# A nanobody against a DksA/TraR zinc finger protein

The most distinctive residue of the site was a loop cysteine, part of a Cys-x-x-Cys motif typical of zinc fingers. It belonged to the target, a bacterial DksA/TraR C4-type zinc finger domain-containing protein, and its acidic loop lay beside an arginine-rich helix.

Target sequence: MPEALTEDEIGVLQRSLLALAEELRSLLSSSQEGARPVDLDEPIGRLSRMDAMQQQSMLRANRVSAQMRLRQAEAAMRRFELDEYGICVECGEDVGFARLEARPEAPFCLQCQSLRESRNT

Starting nanobody: EVQLVESGGGVVQPGGSLRLSCAASGFTFRFSSMYWYRQAAGIERELIASIFMAGRTNYVDSVKGRFTISRDNSENTMYLQMNSLRAEDTGLYYCAASEYLNETISDYWGQGTLVTVSS

Predicted starting complex, target first:
Amino acid sequence: MPEALTEDEIGVLQRSLLALAEELRSLLSSSQEGARPVDLDEPIGRLSRMDAMQQQSMLRANRVSAQMRLRQAEAAMRRFELDEYGICVECGEDVGFARLEARPEAPFCLQCQSLRESRNT
Amino acid sequence: EVQLVESGGGVVQPGGSLRLSCAASGFTFRFSSMYWYRQAAGIERELIASIFMAGRTNYVDSVKGRFTISRDNSENTMYLQMNSLRAEDTGLYYCAASEYLNETISDYWGQGTLVTVSS
């Protein structure tokens, strides 16, 4: 069963979460500039235009995913300030260091996350 | 227009009881964990009780056995039953919610209700 976080583990996770949030903010800031329409009106051919449209679609999807993850990270950082970090929002059990090491922004324990994913399948 | 409205605060003698209520609107109450915080004069606001979506409760040591948090999802209301009140329980009591929606958490706060424990 997952155990409560130690003080050292809290420190490690808080630093990881801050680094994640800053990385996502930087990525969103720089990709906003790069996401401005690239004028590809110098066509090499029809395939060249189709490739550019696919690339822009993927860039927009990547930004949406990064924005969502940033919101999750910001929510997790607020939970440190509220003395609630590391507690599953669904069931109230400890999330555990191993899961938070991989996903410091996670709001649910593995069991509750798994149940939510099975309801969506 | 999220609202959390606390009520039930007042003046009570040591050893007395109060029941606080938090009426919620503007978000999906059943998909939220709910919390009581208190703030005494000159002290940082502290989390004192939690109730999660699945109904599990957590308390800080200073209120265990004296306070009981509960929720009624059909009425969108959370409660705090406070028994055996002490002078150090005096403070402003805030309702808070963490709603899980759109794969993230949004946090909401009430305005607070004052509890004064004095002779």

Residues were numbered sequentially along each chain, with no antibody scheme applied. All structures and outcomes were computed rather than measured, each effect reflecting how a structure predictor rated the interface.

At the start, the binder's CDR2 lay along the target loop from I87 to E93, its CDR3 met the helix from M68 to R79, and its framework covered target L82. Each mutant was made from the incumbent, the best design up to that point, and compared with it.

## Where CDR2 and CDR3 met the target loops

R56M, in CDR2, scored below the starting design. The arginine had rested against target C91 and G92 and formed a salt bridge with E93. The mutant could not be placed reliably on the target, so the cause of the drop remained uncertain.

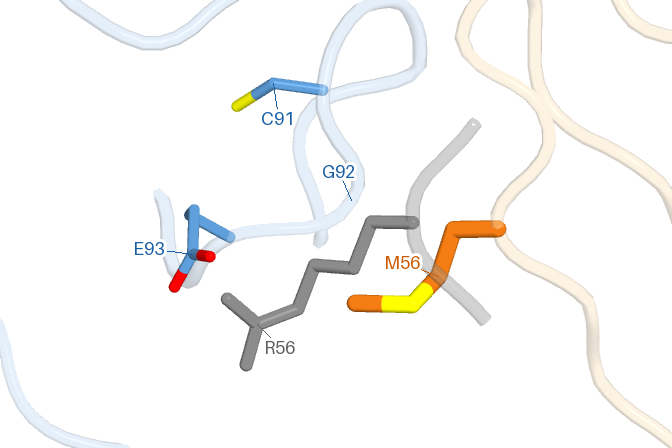
R56M beside target C91, G92 and E93, with the old side chain in gray, the new one in orange and target residues in blue. Throughout, dashed lines are the polar contacts of just the one model drawn; only those that persist from model to model count as bonds in the text.

I105A, in CDR3, ranked far lower than the incumbent. The isoleucine had nestled against target R79, V89 and P107 while its backbone hydrogen-bonded to R78. No dependable pose emerged for the mutant, but a methyl group was probably too small to fill this space between helix and loops.

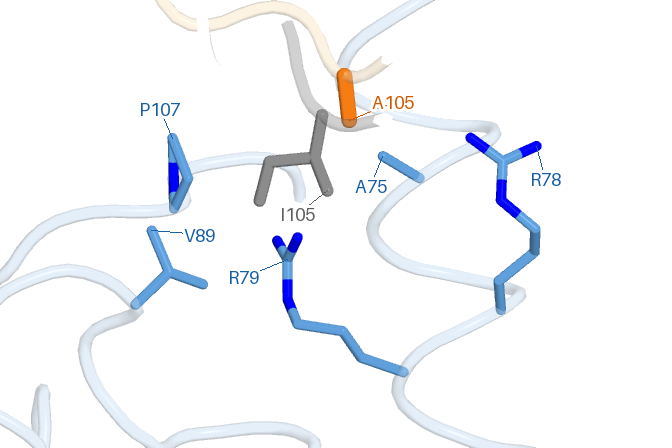
I105A with target A75, R78, R79, V89 and P107.

With F52K, in CDR2, predicted binding was greatly reduced. The phenyl ring had covered target I87, V89, C91 and G92, a largely nonpolar surface. The lysine's contacts could not be assigned with confidence, although a flexible, charged chain would plausibly be a poor substitute for a flat ring there.

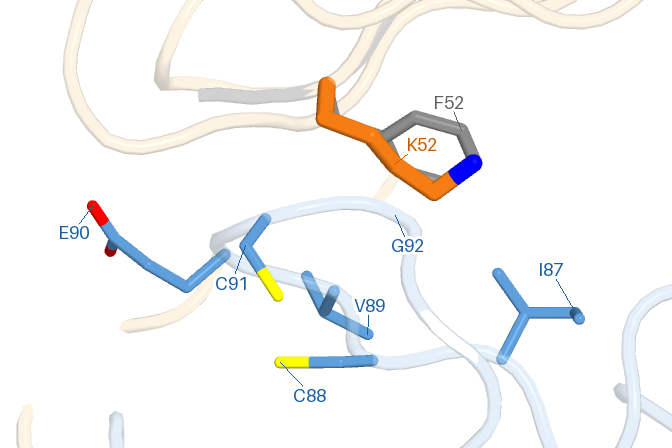
F52K laid onto the earlier design's pose, with the target loop from I87 to G92.

## The CDR1 rim and CDR3 along the helix

F31D, in CDR1, came out ahead in the prediction and became the incumbent. The phenylalanine had made no consistent contact with the target, and the aspartate only grazed target R116. Removing an unused hydrophobic ring or placing a negative charge near that arginine may have helped, but so faint a contact explained little.

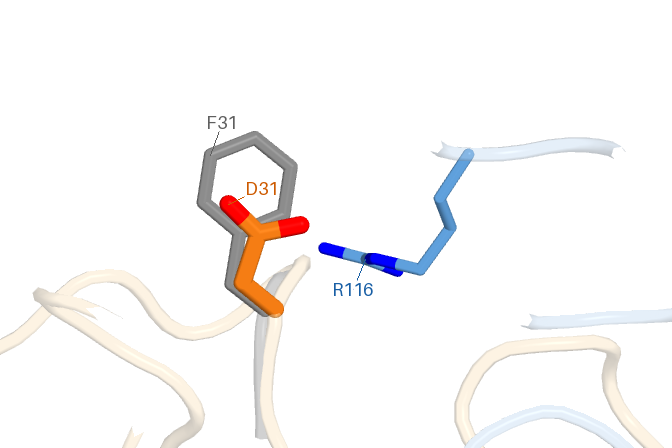
F31D with target R116.

I105L ranked higher and was carried forward alongside D31. The leucine kept the backbone hydrogen bond to target R78 and the packing against V89 and P107. It also reached target R79, as the isoleucine had in the starting design but not in the incumbent. Elsewhere, binder L47 settled against target D83 and E84, and binder S50 gained a hydrogen bond to E84 as binder Y37 lost its own. Taken with the alanine result, this suggested a need for aliphatic bulk, with leucine's branching the better fit.

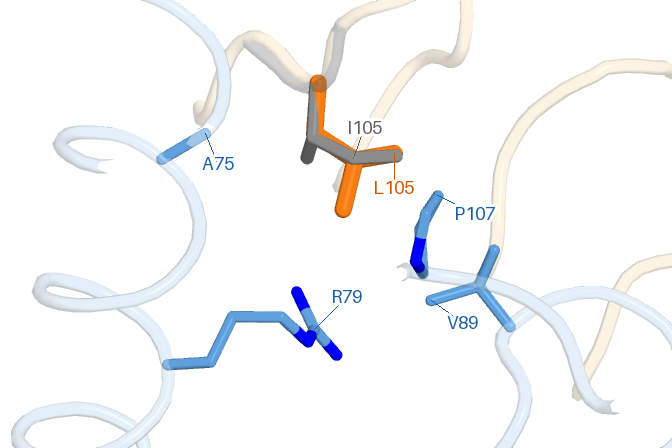
I105L among target A75, R79, V89 and P107.

The neighbouring replacement T104F was expected to hurt binding. The threonine had hydrogen-bonded to the backbone of target R71, whereas the phenylalanine simply leaned on R71 and Q72. The added packing apparently did not repay the loss of the hydroxyl.

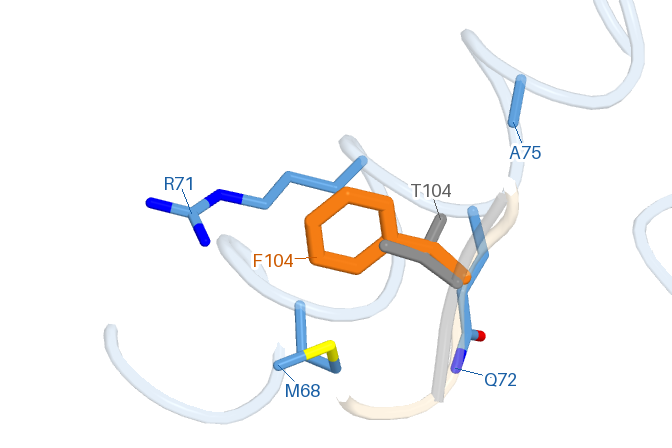
T104F along target M68, R71, Q72 and A75.

## The CDR2 strand and the base of CDR3

M53Y scored far below the incumbent. The methionine had lain against target V89 and E90, with backbone-to-backbone hydrogen bonds to both, but the tyrosine retained only the E90 interactions. A rigid ring may have been unable to tuck in like the flexible methionine, loosening the pairing of the main chains.

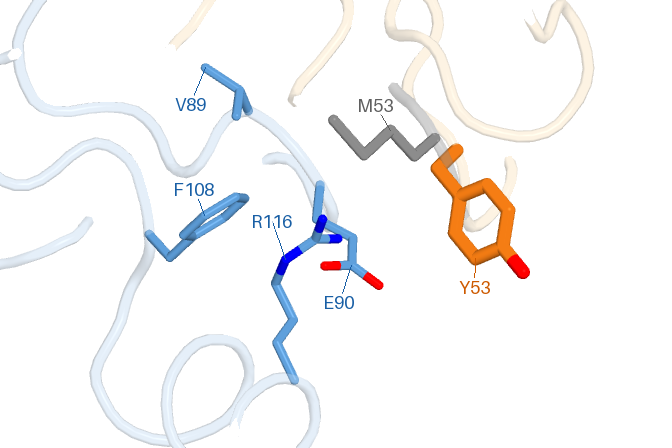
M53Y with target V89, E90, F108 and R116.

Predicted binding was sharply reduced by F52T. Where the ring had spanned target I87, V89, C91 and G92, the threonine merely brushed V89. The nanobody shifted, bringing its L47 onto target L82 and its N58 onto L82 and E84. Binder Y35 lost its hold on target R79 and E84, and binder Y37 its hydrogen bond to the L82 backbone. The ring therefore seemed to help set the whole binder's position.

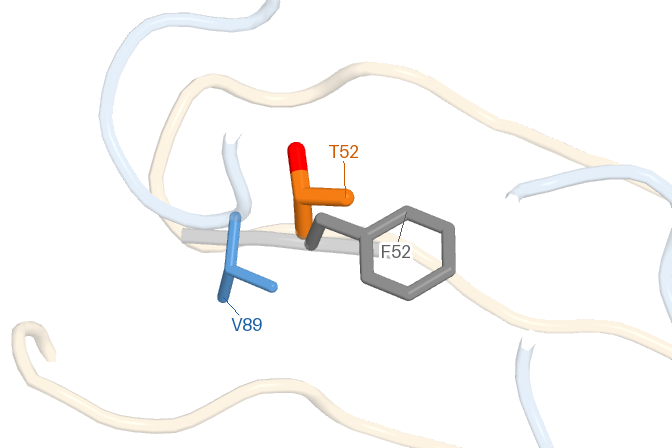
F52T near target V89, with the old binder laid onto the new pose.

S98T, at the base of CDR3, came out far behind in the prediction. The serine had hydrogen-bonded to target R79, while the threonine bonded to R78 in a shifted pose. Binder Y35 and Y37 lost the same interactions as in F52T, and binder D31 moved close to the like charge of target E90. New packing on target L82 and E84 did not compensate. There was perhaps no room for a methyl branch so near the backbone.

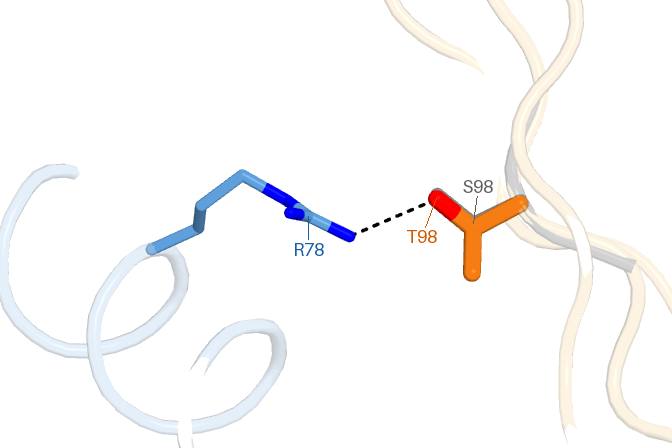
S98T near target R78, with the old binder laid onto the new pose.

F52Y scored above the incumbent and took its place, joining D31 and L105. The ring still covered target I87, V89, C91 and G92, and the tyrosine now also touched E84 and hydrogen-bonded to it. The likely benefit was a hydroxyl that reached the carboxylate bordering the nonpolar patch at no cost in packing.

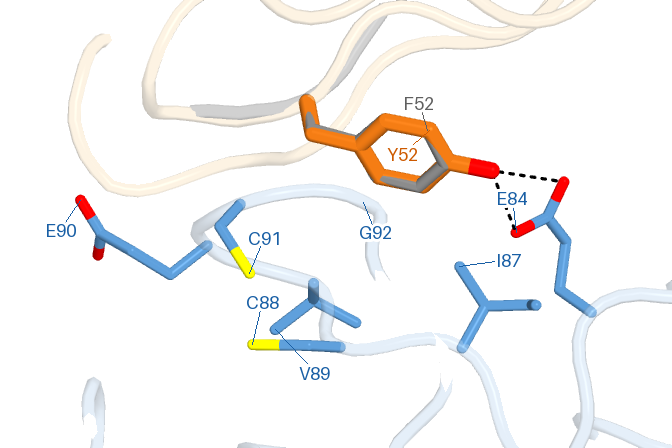
F52Y with target E84 and the loop from I87 to G92.

## CDR3 and CDR1 facing the helix

E103F left predicted binding essentially unchanged, and the glutamate was retained. Both residues lay against target M68 and bonded to Q72 through their backbone. Neither interaction called for a carboxylate, which could explain why such different side chains fared alike.

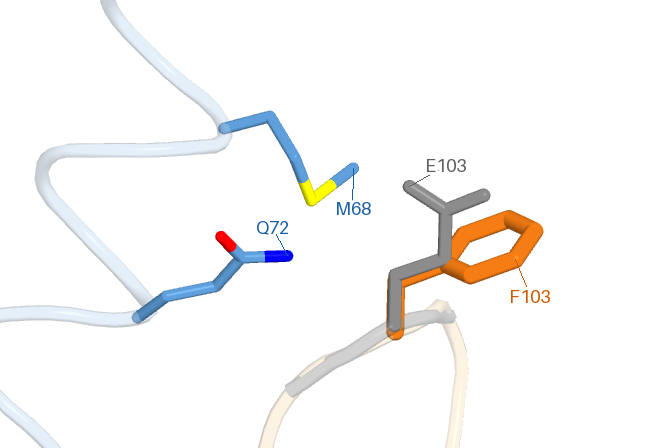
E103F beside target M68 and Q72.

S33F, in CDR1, ranked far lower. The serine had sat just within reach of target R79 and V89, whereas the phenylalanine pressed against E84. Binder Y35 lost its contacts with target R79 and E84, and binder Y37 its bond to the L82 backbone, although binder D31 gained a salt bridge with target R116. The large ring probably crowded its neighbours away from their partners.

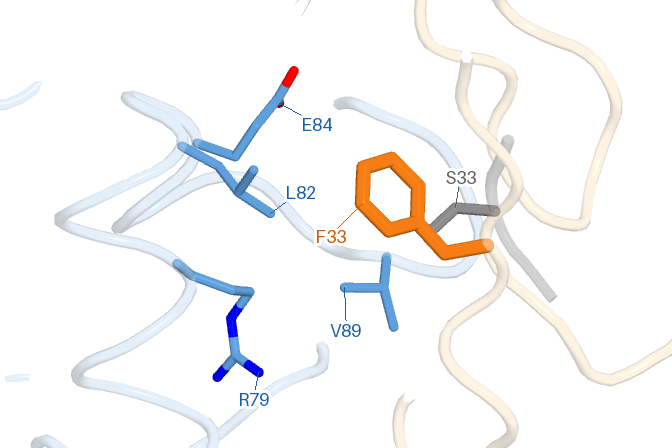
S33F among target R79, L82, E84 and V89.

## Around the target's acidic loop

R56E scored about level with the incumbent and was not kept. The arginine had contacted target C91 and G92, hydrogen-bonded to the G92 backbone and paired with E93, while the glutamate kept only the C91 contact. Since charge reversal was tolerated, the salt bridge appeared dispensable. The earlier drop with methionine might have reflected a preference for a polar side chain, though that mutant came from a different incumbent.

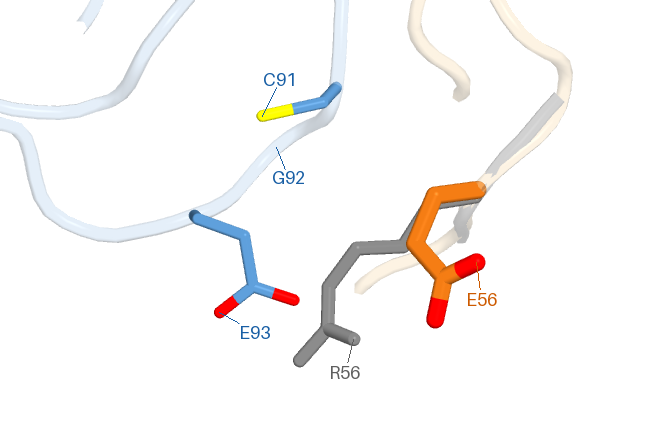
R56E beside target C91, G92 and E93.

Y35Q, in CDR1, came out neither ahead nor behind in the prediction, so the tyrosine stayed. Its hydrogen bond to target R79 and packing against E84 gave way to a glancing contact with E84, while binder R56 gained packing on target E93. This suggested that the loss of Y35 contacts in other mutants was not enough to account for their decline.

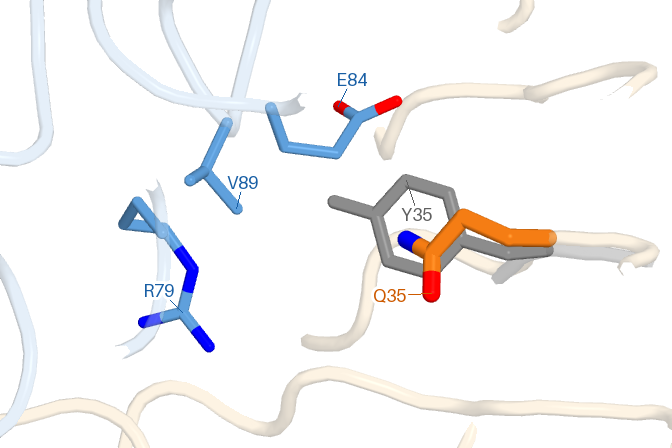
Y35Q with target R79, E84 and V89.

A54N, in CDR2, also ranked about the same and was set aside. The main-chain hydrogen bond with target E90 persisted, and the asparagine added a contact with C91 to no evident benefit. This position seemed to contribute mainly through its backbone.

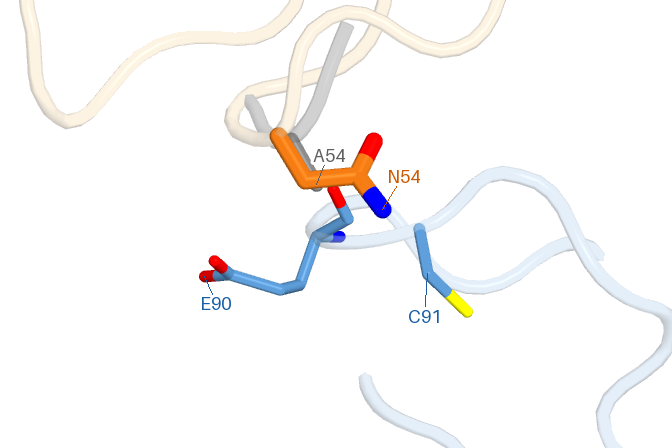
A54N next to target E90 and C91.

## The middle of the interface

S98W was expected to hurt binding. The tryptophan exchanged the serine's hydrogen bond to target R79 for packing against A75, R78 and R79. Binder L105 lost its bond to target R78 and its contact with R79, and binder T104 went from hydrogen-bonding target R71 to merely resting on it. The indole probably pushed this part of CDR3 aside. Threonine had cost more, in an earlier incumbent, so size alone was no explanation, but both replacements gave up the hydrogen bond to R79.

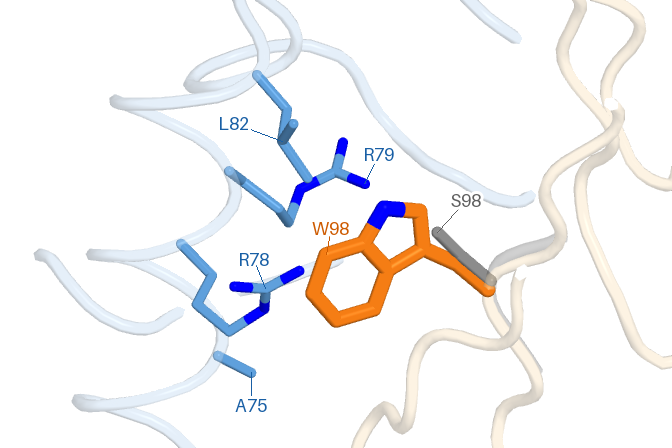
S98W against target A75, R78, R79 and L82.

Y52L scored below the incumbent. Of the tyrosine's contacts with target E84, I87, V89, C91 and G92, the leucine preserved only the one with V89. The pose moved, and binder Y35 and Y37 lost their hydrogen bonds. A new salt bridge from binder D31 to target R116 and fresh packing on target L82 and C91 did not make up the difference. As with lysine and threonine, the missing aromatic ring was the likeliest cause.

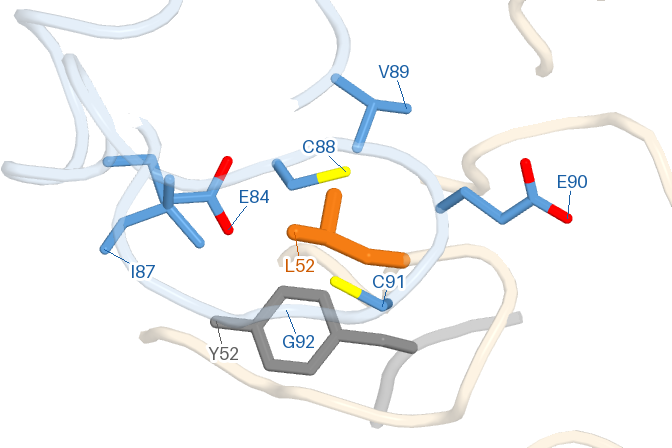
Y52L with target E84 and the loop from I87 to G92.

## The whole interface

The highest-ranked design was the F52Y mutant, which also carried F31D and I105L. It scored far above the start, and its interface was predicted with confidence.

Final nanobody: EVQLVESGGGVVQPGGSLRLSCAASGFTFRDSSMYWYRQAAGIERELIASIYMAGRTNYVDSVKGRFTISRDNSENTMYLQMNSLRAEDTGLYYCAASEYLNETLSDYWGQGTLVTVSS

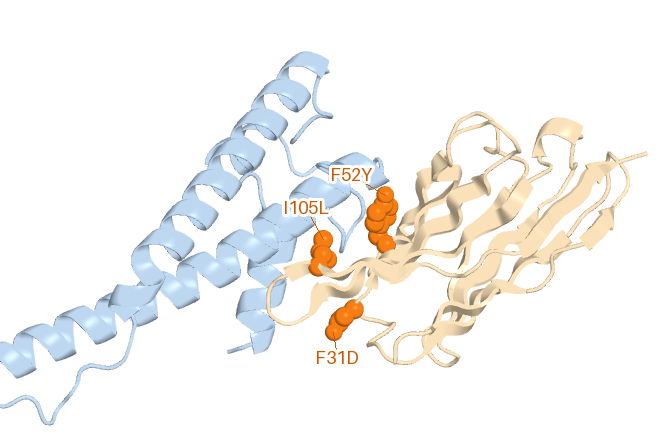
The final complex, with the target in pale blue, the binder in pale orange and the side chains changed by F31D, F52Y and I105L as orange spheres.

The predictions favored a binder that surrounded target V89 with well-fitted side chains at positions 52, 53 and 105. Position 52 called for an aromatic ring, preferably a tyrosine able to bond to target E84. Flexible methionine was preferred to tyrosine at 53, where the backbone, together with that of 54, paired with the target loop. At 105, leucine led isoleucine, and alanine fell far short.

Near the target helix, the predictions favored small polar residues on the binder: serine at 98 to bond with target R79, threonine at 104 to bond with the backbone of target R71, and serine at 33, apparently to leave room. Aspartate was preferred to phenylalanine at rim position 31. Binder positions 35, 54 and 103 each tolerated the replacement tried, and 56 accepted glutamate but not methionine.

The changes to avoid, by these predictions, were removing the ring at 52, shrinking 105, adding a branch at 98, and placing large aromatics at 33, 53, 98 or 104. Extra contacts were no guarantee of better predicted binding, and every mutant seen to shift the pose ranked lower despite gaining some.